Varying a minibinder against a HAD-IA family hydrolase

A leucine juts from a helix of this Pseudomonadota HAD-IA family hydrolase, with a glutamate about one turn away on either side. That greasy spot in acidic surroundings marks the site where a 64-residue minibinder is modelled to sit.

Target sequence: MNEAVRRWGGRFGKRERKQVSHDELSRRPGQRQHRCRALLFDMDGTLVQSGGNVEDIWRAWCERVGVSAQAVLSICHGMRSHEVLQRVAPQLDPEPELLWLETMELRHMEGVAEVAGAGALLHGLAGLPWALVTSASTAVARRRMALCGLPMPEVLVSSDHVRHGKPDPEPYLRAAQLLGVPAADCLAFEDAEAGIASALVAGCAVIRLGAADPAPDARLLAQLPDWRHTGAARAEGGAAPLLFRY

Starting binder sequence: MAATELFLSKNESYYSNGEYDELVKYLEKFPLDDLIEAHDLVVGQIENPNVIKFIFDYQERRAQ

Backbone model:
Amino acid sequence: MNEAVRRWGGRFGKRERKQVSHDELSRRPGQRQHRCRALLFDMDGTLVQSGGNVEDIWRAWCERVGVSAQAVLSICHGMRSHEVLQRVAPQLDPEPELLWLETMELRHMEGVAEVAGAGALLHGLAGLPWALVTSASTAVARRRMALCGLPMPEVLVSSDHVRHGKPDPEPYLRAAQLLGVPAADCLAFEDAEAGIASALVAGCAVIRLGAADPAPDARLLAQLPDWRHTGAARAEGGAAPLLFRY
Amino acid sequence: MAATELFLSKNESYYSNGEYDELVKYLEKFPLDDLIEAHDLVVGQIENPNVIKFIFDYQERRAQ
């Protein structure tokens, strides 16, 4: 039954009676559901509001080295610093630049805050299969999650754990591999185009976070402004699959 | 490996191997202000106090 698990679509839209858990009181009219075997979360812009912090550090870097801020800010979200440097400043030795950037990321936490509802969702995932998949370094990820009071999963795929960062599919493929499930059976959550492309090419279903009134995007399962009114639980019936409500 | 973890590891490994000239050559790759910021960040993780002394002596010499 490995890869034969099929998606449930919104085929009939029926709100069925019958055995519904006590969580029914928290559901909104028209709330959707998706079955999966694991949840794969981006961090920056998805669980942690950090876009202004990320841009401030890059602006400071651009000023110190004489690179166009527009060139960097147009691509930096969701990408590892190494890939951004390769694109905008391939002539620079990346080691001193990566050291400076990570040093600033670890010292500069202004504007870093939980995306609404992330804590409640993640604490509700205790014992369920989920991973963090981030272009941040391990140290930065741990500090930002801790600053926001968010729990760490057993599986973390950071910039330190991949040869190729987002938009390459490797980070999401590795997370799925470490969880022991096919990527096609995972639901990924992203806010940035690089991460969306990474997860889609890996074969995940993808929900985008962040925009309050986003343009439609047929690649995505859904787009949510934040995590309020979301939740996950094991599907009833003894199967191992997760049911994500949104 | 995180950039700050790699930086720390190289500082410690060059020193513990007795490769002091190589440590100086490595540190010369970095602008002095950047070194000071990075060392301040990682100094609490350095186990050998002789490494700490070497680093601060180097920074003092370079600042002159």

All structures here are predicted, and every effect on binding comes from a computed interface score rather than a measurement.

The leucine is target L99, and at the start the binder's F7, F30 and A38 surround it. The binder's N-terminus lies by target E102 and D160, while its K10, Y26 and K29 face target E95. Each design below edits the running best, which is initially the starting binder.

The first design combines A2→S and A3→G. Binder A2, just ahead of helix 1, hydrogen-bonds through its backbone to target D160, and A3 rests against target L98 and E102. The pair is superior by the score and becomes the running best. S2 keeps the backbone bond and adds a hydrogen bond to target E102, while G3 gives up the packing but retains a backbone bond to E102. The new hydroxyl may be responsible, although this design cannot separate the edits.

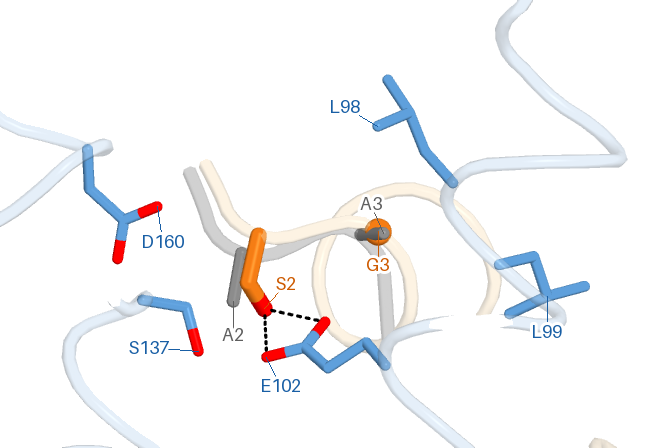
A2→S and A3→G, with old side chains in gray, new in orange, and target L98, L99, E102, S137 and D160 in blue. The close-ups each come from a single predicted structure, whose polar contacts are dashed; only those that persist from model to model count as bonds in the text.

Next, F30→R alters the loop between binder helices 2 and 3, where the phenylalanine lies against target P96 and L99. By the score, this design is far inferior. It cannot be placed reliably on the target, so its contacts are unknown. A charged side chain probably makes a poor cover for this nonpolar patch.

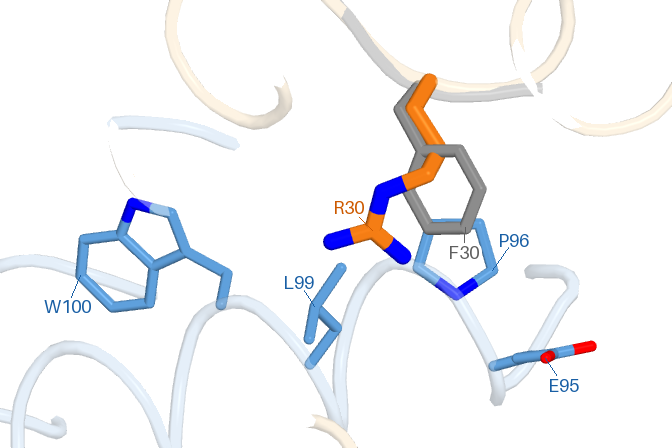
F30→R laid onto the earlier pose, with target E95, P96, L99 and W100.

Another design pairs G3→A with K29→R. Binder G3 has its backbone bond to target E102, and K29, in helix 2, forms salt bridges with target D93 and E95 and touches P96. The combination is far inferior by the score and yields no trustworthy pose. Both edits are chemically mild, and there are no contacts to show whether one or both are at fault.

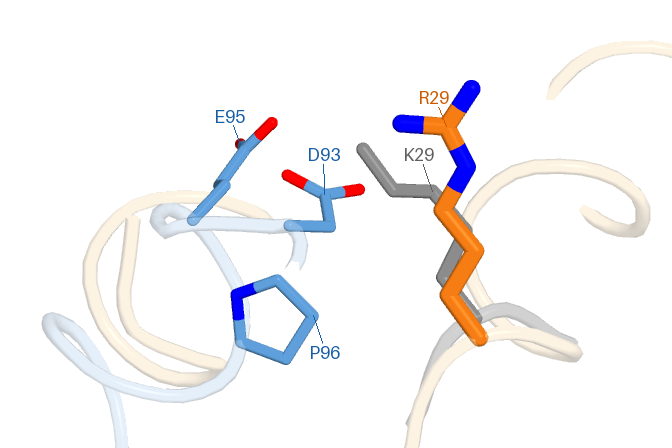
K29→R superimposed on the earlier pose, beside target D93, E95 and P96.

F30→W enlarges the binder ring that covers target P96 and L99. The score rates it far inferior, and the binder's placement is uncertain. Since tryptophan is also aromatic, the likely difficulty is its bulk or shape.

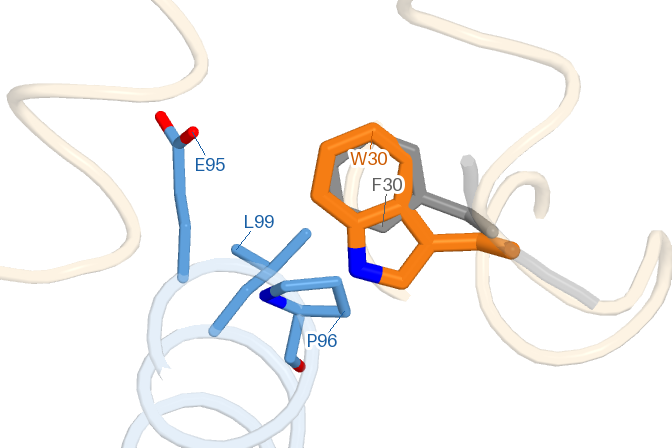
F30→W with target E95, P96 and L99.

M1→W and A38→S come together. Binder M1 only grazes target D160, whereas A38, in helix 3, sets its methyl against target L99. The result is far inferior by the score, with no dependable model of the complex. A hydroxyl beside the leucine could be costly, as could a large ring at the terminus, but the two effects cannot be told apart.

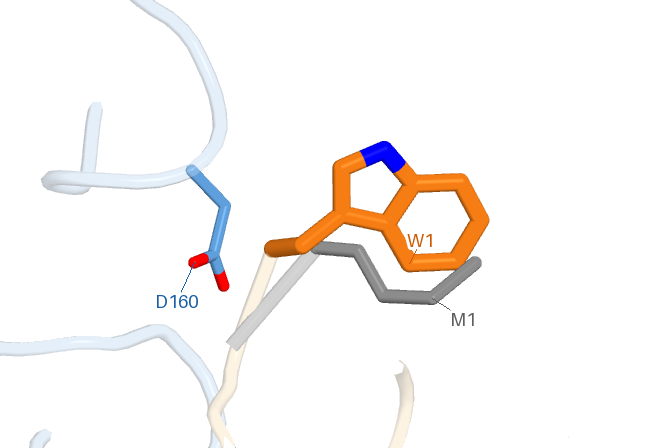
M1→W laid onto the earlier pose, near target D160.

T4→Q changes a residue in the first turn of binder helix 1 that touches target L99 and E102 and hydrogen-bonds to E102 through both backbone and side chain. This design is far inferior by the score. Q4 keeps the backbone bond and the packing against E102, but loses the side-chain bond and the leucine contact. Threonine holds its hydroxyl close to the backbone, so both can meet one carboxylate, and glutamine's amide probably sits too far out.

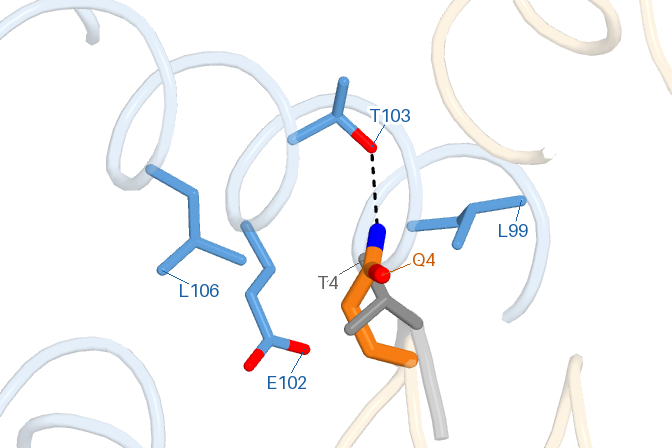
T4→Q among target L99, E102, T103 and L106.

With F30→L, an aliphatic side chain replaces the binder's ring over target P96 and L99. It proves far inferior by the score, and no reliable pose emerges. Hydrophobicity alone seems insufficient here, which suggests that the flat face and reach of phenylalanine matter.

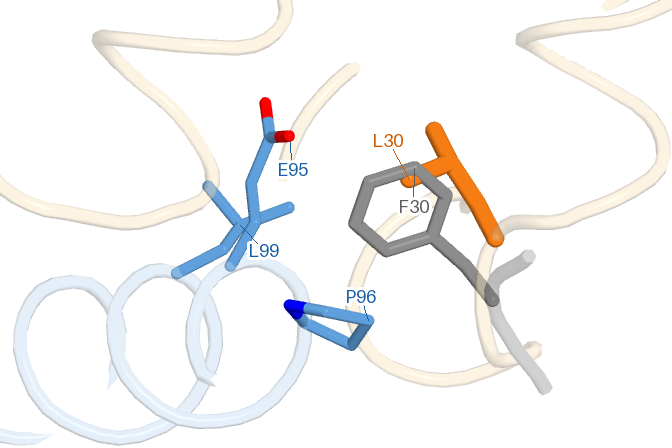
F30→L overlaid on the earlier pose, with target E95, P96 and L99.

K53→E reverses a charge in binder helix 4, at a position with no lasting contact with the target. The design is superior by the score, and the edit is carried forward. E53 also stays clear of the target. Elsewhere, binder F30 gains packing against target E95, and binder D34 loses it against target W100. The contacts do not explain the gain, which may be an indirect effect on the binder's fold or charge.

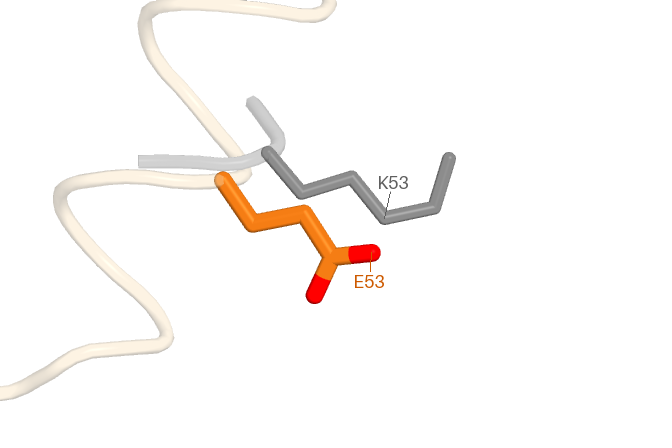
K53→E, with no target residue close enough to draw.

F30→R is now tried on this running best, in which the ring touches target E95, P96 and L99. Again it is far inferior by the score. This time there is a pose to inspect: R30 touches only L99, and binder K10 loses its salt bridge to target E95. Nearby acidic residues apparently do not make arginine a substitute for the ring's packing.

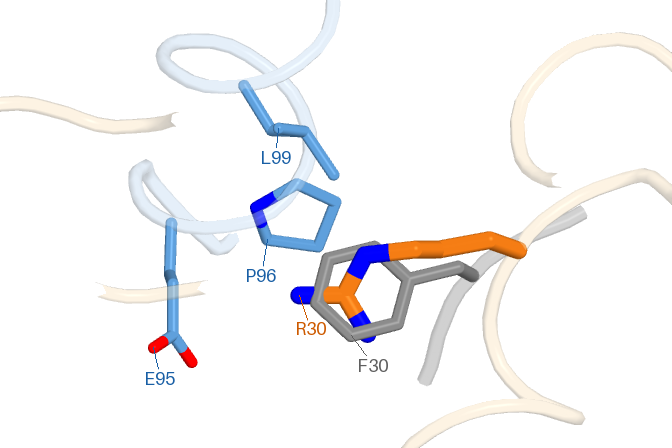
F30→R beside target E95, P96 and L99.

The next design carries M1→H and F7→H. Binder M1 brushes target D160, and F7, in helix 1, leans on target L99. The score judges the pair inferior. H1 has no steady partner, while H7 still touches L99 and makes a backbone hydrogen bond to target E102. The binder shifts, so that its T4 bonds to target R80 and the backbone of V162, while its S2 and G3 lose their hydrogen bonds to the target. That exchange may be the cost, though neither edit can be singled out.

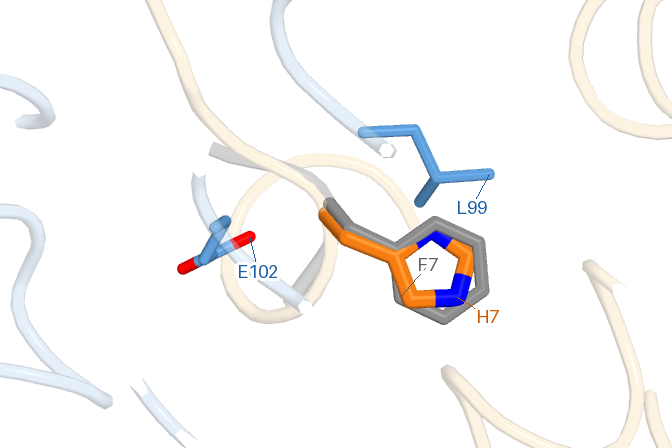
F7→H with target L99 and E102, the old binder laid onto the new pose.

A38→I puts a branched side chain where the binder's alanine meets target L99. By the score it is far inferior, even though I38 reaches target T103 as well as L99. The helices probably approach too closely here to take the added bulk comfortably. Touching more residues need not mean fitting better.

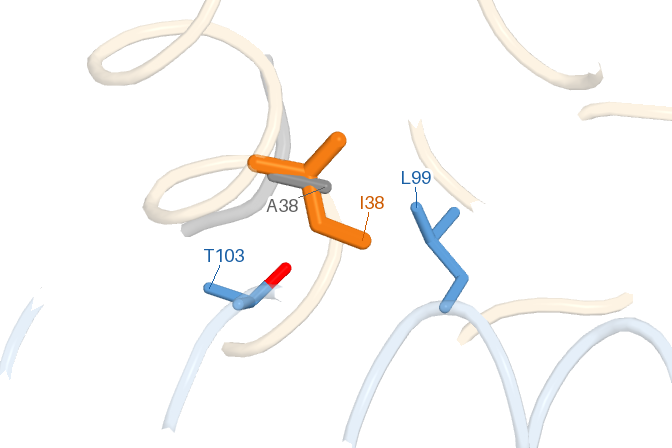
A38→I against target L99 and T103.

G3→A is tried alone, at a position where the binder offers only a backbone bond to target E102. This design is superior by the score and becomes the running best. The restored alanine keeps that bond and again touches target L98, and it may also steady the helix, as alanine usually does relative to glycine. In hindsight, S2 is the likelier source of the first design's gain, although the background now includes E53.

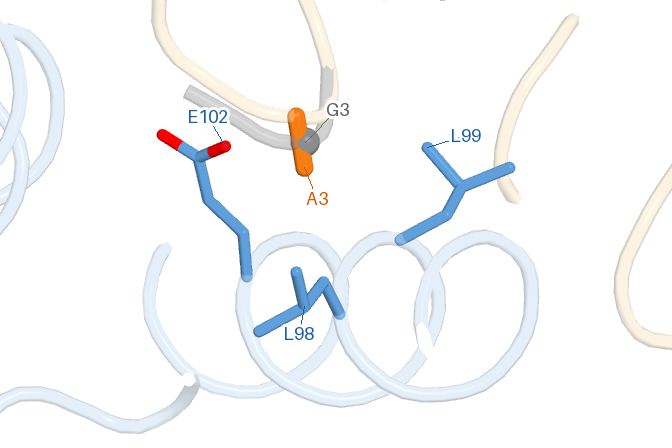
G3→A with target L98, L99 and E102.

T4→K places a positive charge where the binder's threonine touches target L99 and E102 and makes a backbone bond to the latter. The outcome is far inferior by the score, and the pose cannot be trusted. Opposite charges might seem a natural match, but lysine, like glutamine, is probably too long for this close approach.

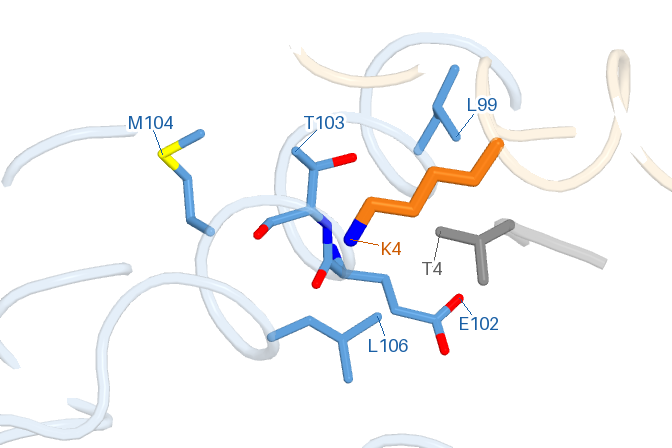
T4→K laid onto the earlier pose, with target L99, E102, T103, M104 and L106.

K29→R, also tried alone, replaces the binder lysine that bridges to target D93 and E95. It is about level by the score, so the running best keeps lysine. R29 preserves the salt bridges and adds packing against E95, suggesting that either positive side chain serves. Neither G3→A nor K29→R reproduces the large loss they gave together before E53 was present, and that result remains unexplained.

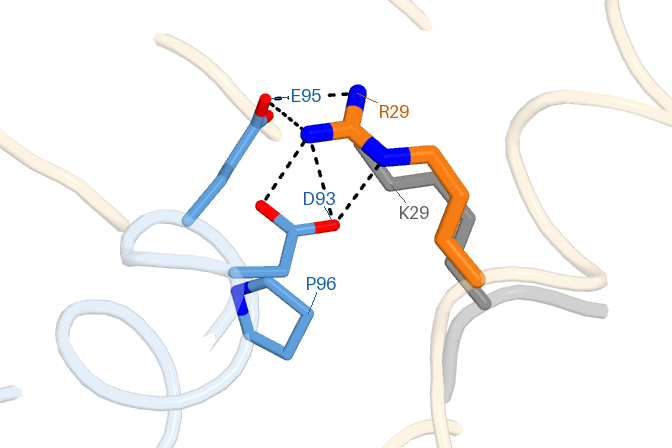
K29→R facing target D93, E95 and P96.

L8→I swaps one isomer for another in binder helix 1, at a position that does not steadily touch the target. The score finds it superior, and it joins the running best. I8 makes no steady target contact either. A change in the binder's internal packing is possible, but the interface contacts offer no explanation.

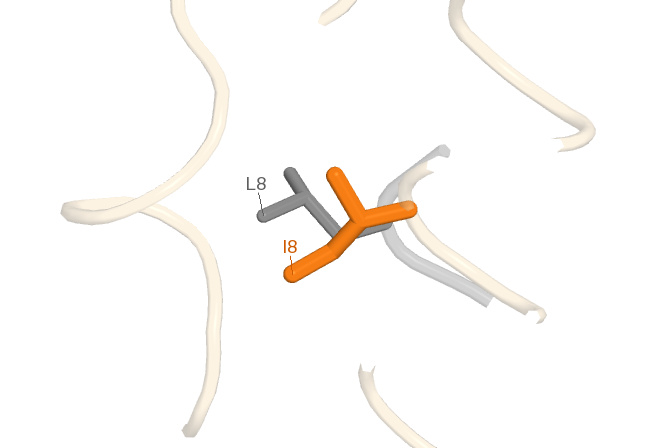
L8→I, with no target residue near enough to be shown.

D34→Q removes a charge from binder helix 3, where the aspartate pairs with target R64 and rests against target W100. This design is inferior by the score. Q34 still touches W100 and gains a hydrogen bond to the backbone of target P96, but the salt bridge is gone. The neutral bond seems not to repay the lost charge pair.

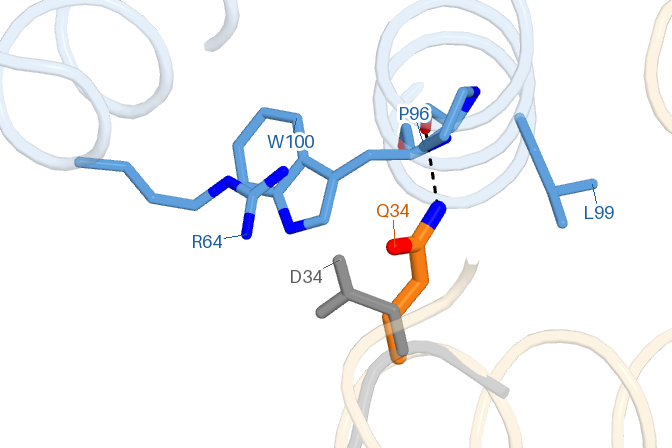
D34→Q with target R64, P96, L99 and W100.

T4→Y and F7→Y put two tyrosines into binder helix 1, where T4 touches and hydrogen-bonds to target E102 and F7 lies on target L99. Together they are far inferior by the score. Y4 spreads over target L99, E102, T103 and L106 and bonds to T103, but loses the side-chain bond to E102, while Y7 stays on L99. The loss fits the other large replacements for T4, though the hydroxyl on Y7 may contribute.

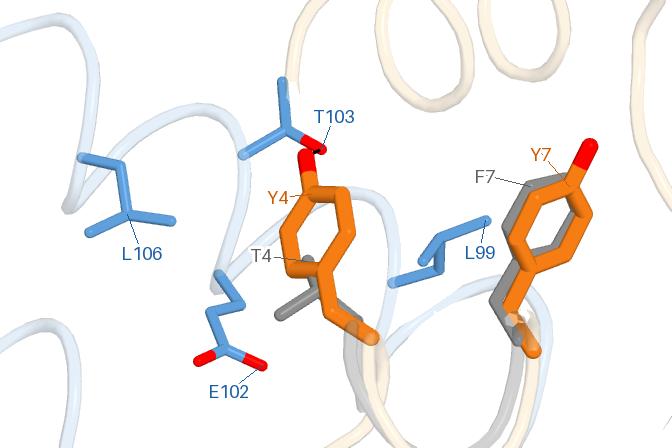
T4→Y and F7→Y with target L99, E102, T103 and L106.

L41→G removes a side chain of binder helix 3 that lies across target T103, L106 and R107. By the score, the design is inferior. G41 has no steady target contact, although binder E37 picks up packing against target M104. Lost nonpolar contact and a more flexible helix are both plausible costs.

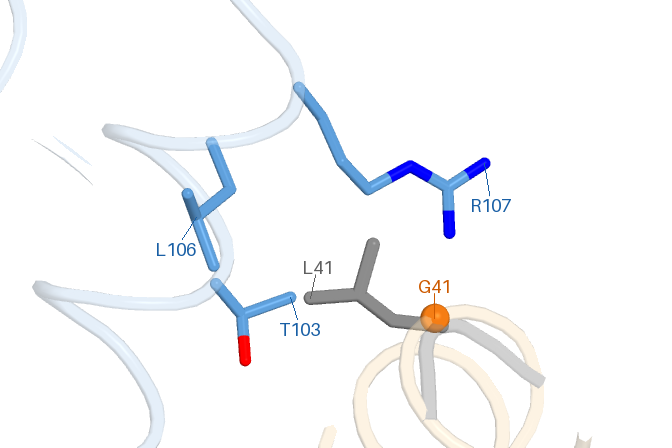
L41→G opposite target T103, L106 and R107.

The overall best is the design that added L8→I. It differs from the start by A2→S, L8→I and K53→E, with position 3 back at alanine. It is far superior to the start by the score, and its interface is predicted with confidence.

Final binder sequence: MSATELFISKNESYYSNGEYDELVKYLEKFPLDDLIEAHDLVVGQIENPNVIEFIFDYQERRAQ

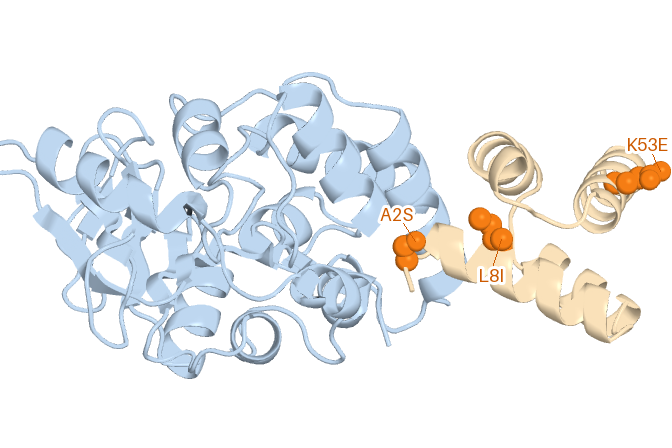
The whole final complex, with the target in pale blue, the binder in pale orange and the side chains that differ from the start as orange spheres.

For this target, the predictions favor a closely fitted nonpolar cover over L99 and its neighbors. On the binder, that means phenylalanine at 30 against target P96 and L99, a small alanine at 38, and a leucine at 41 reaching target T103, L106 and R107. Binder F7 completes the cover, though it is never edited alone.

Around that core, the predictions favor short residues at the start of binder helix 1: S2 and T4 to hydrogen-bond with target E102, and A3 to touch target L98. They also favor keeping the charge pairs, with lysine or arginine at binder position 29 facing target D93 and E95, and aspartate at 34 facing target R64. The final model also pairs binder K10 with target E95 and binder E37 with target R107, though neither position is varied. Binder I8 and E53 improve predicted binding without steady target contact, for reasons that remain unclear.

The changes to avoid, as far as the predictions go, are long or bulky side chains at binder position 4, added bulk at 38, a neutral amide at 34, glycine at 41, and arginine, tryptophan or leucine in place of F30.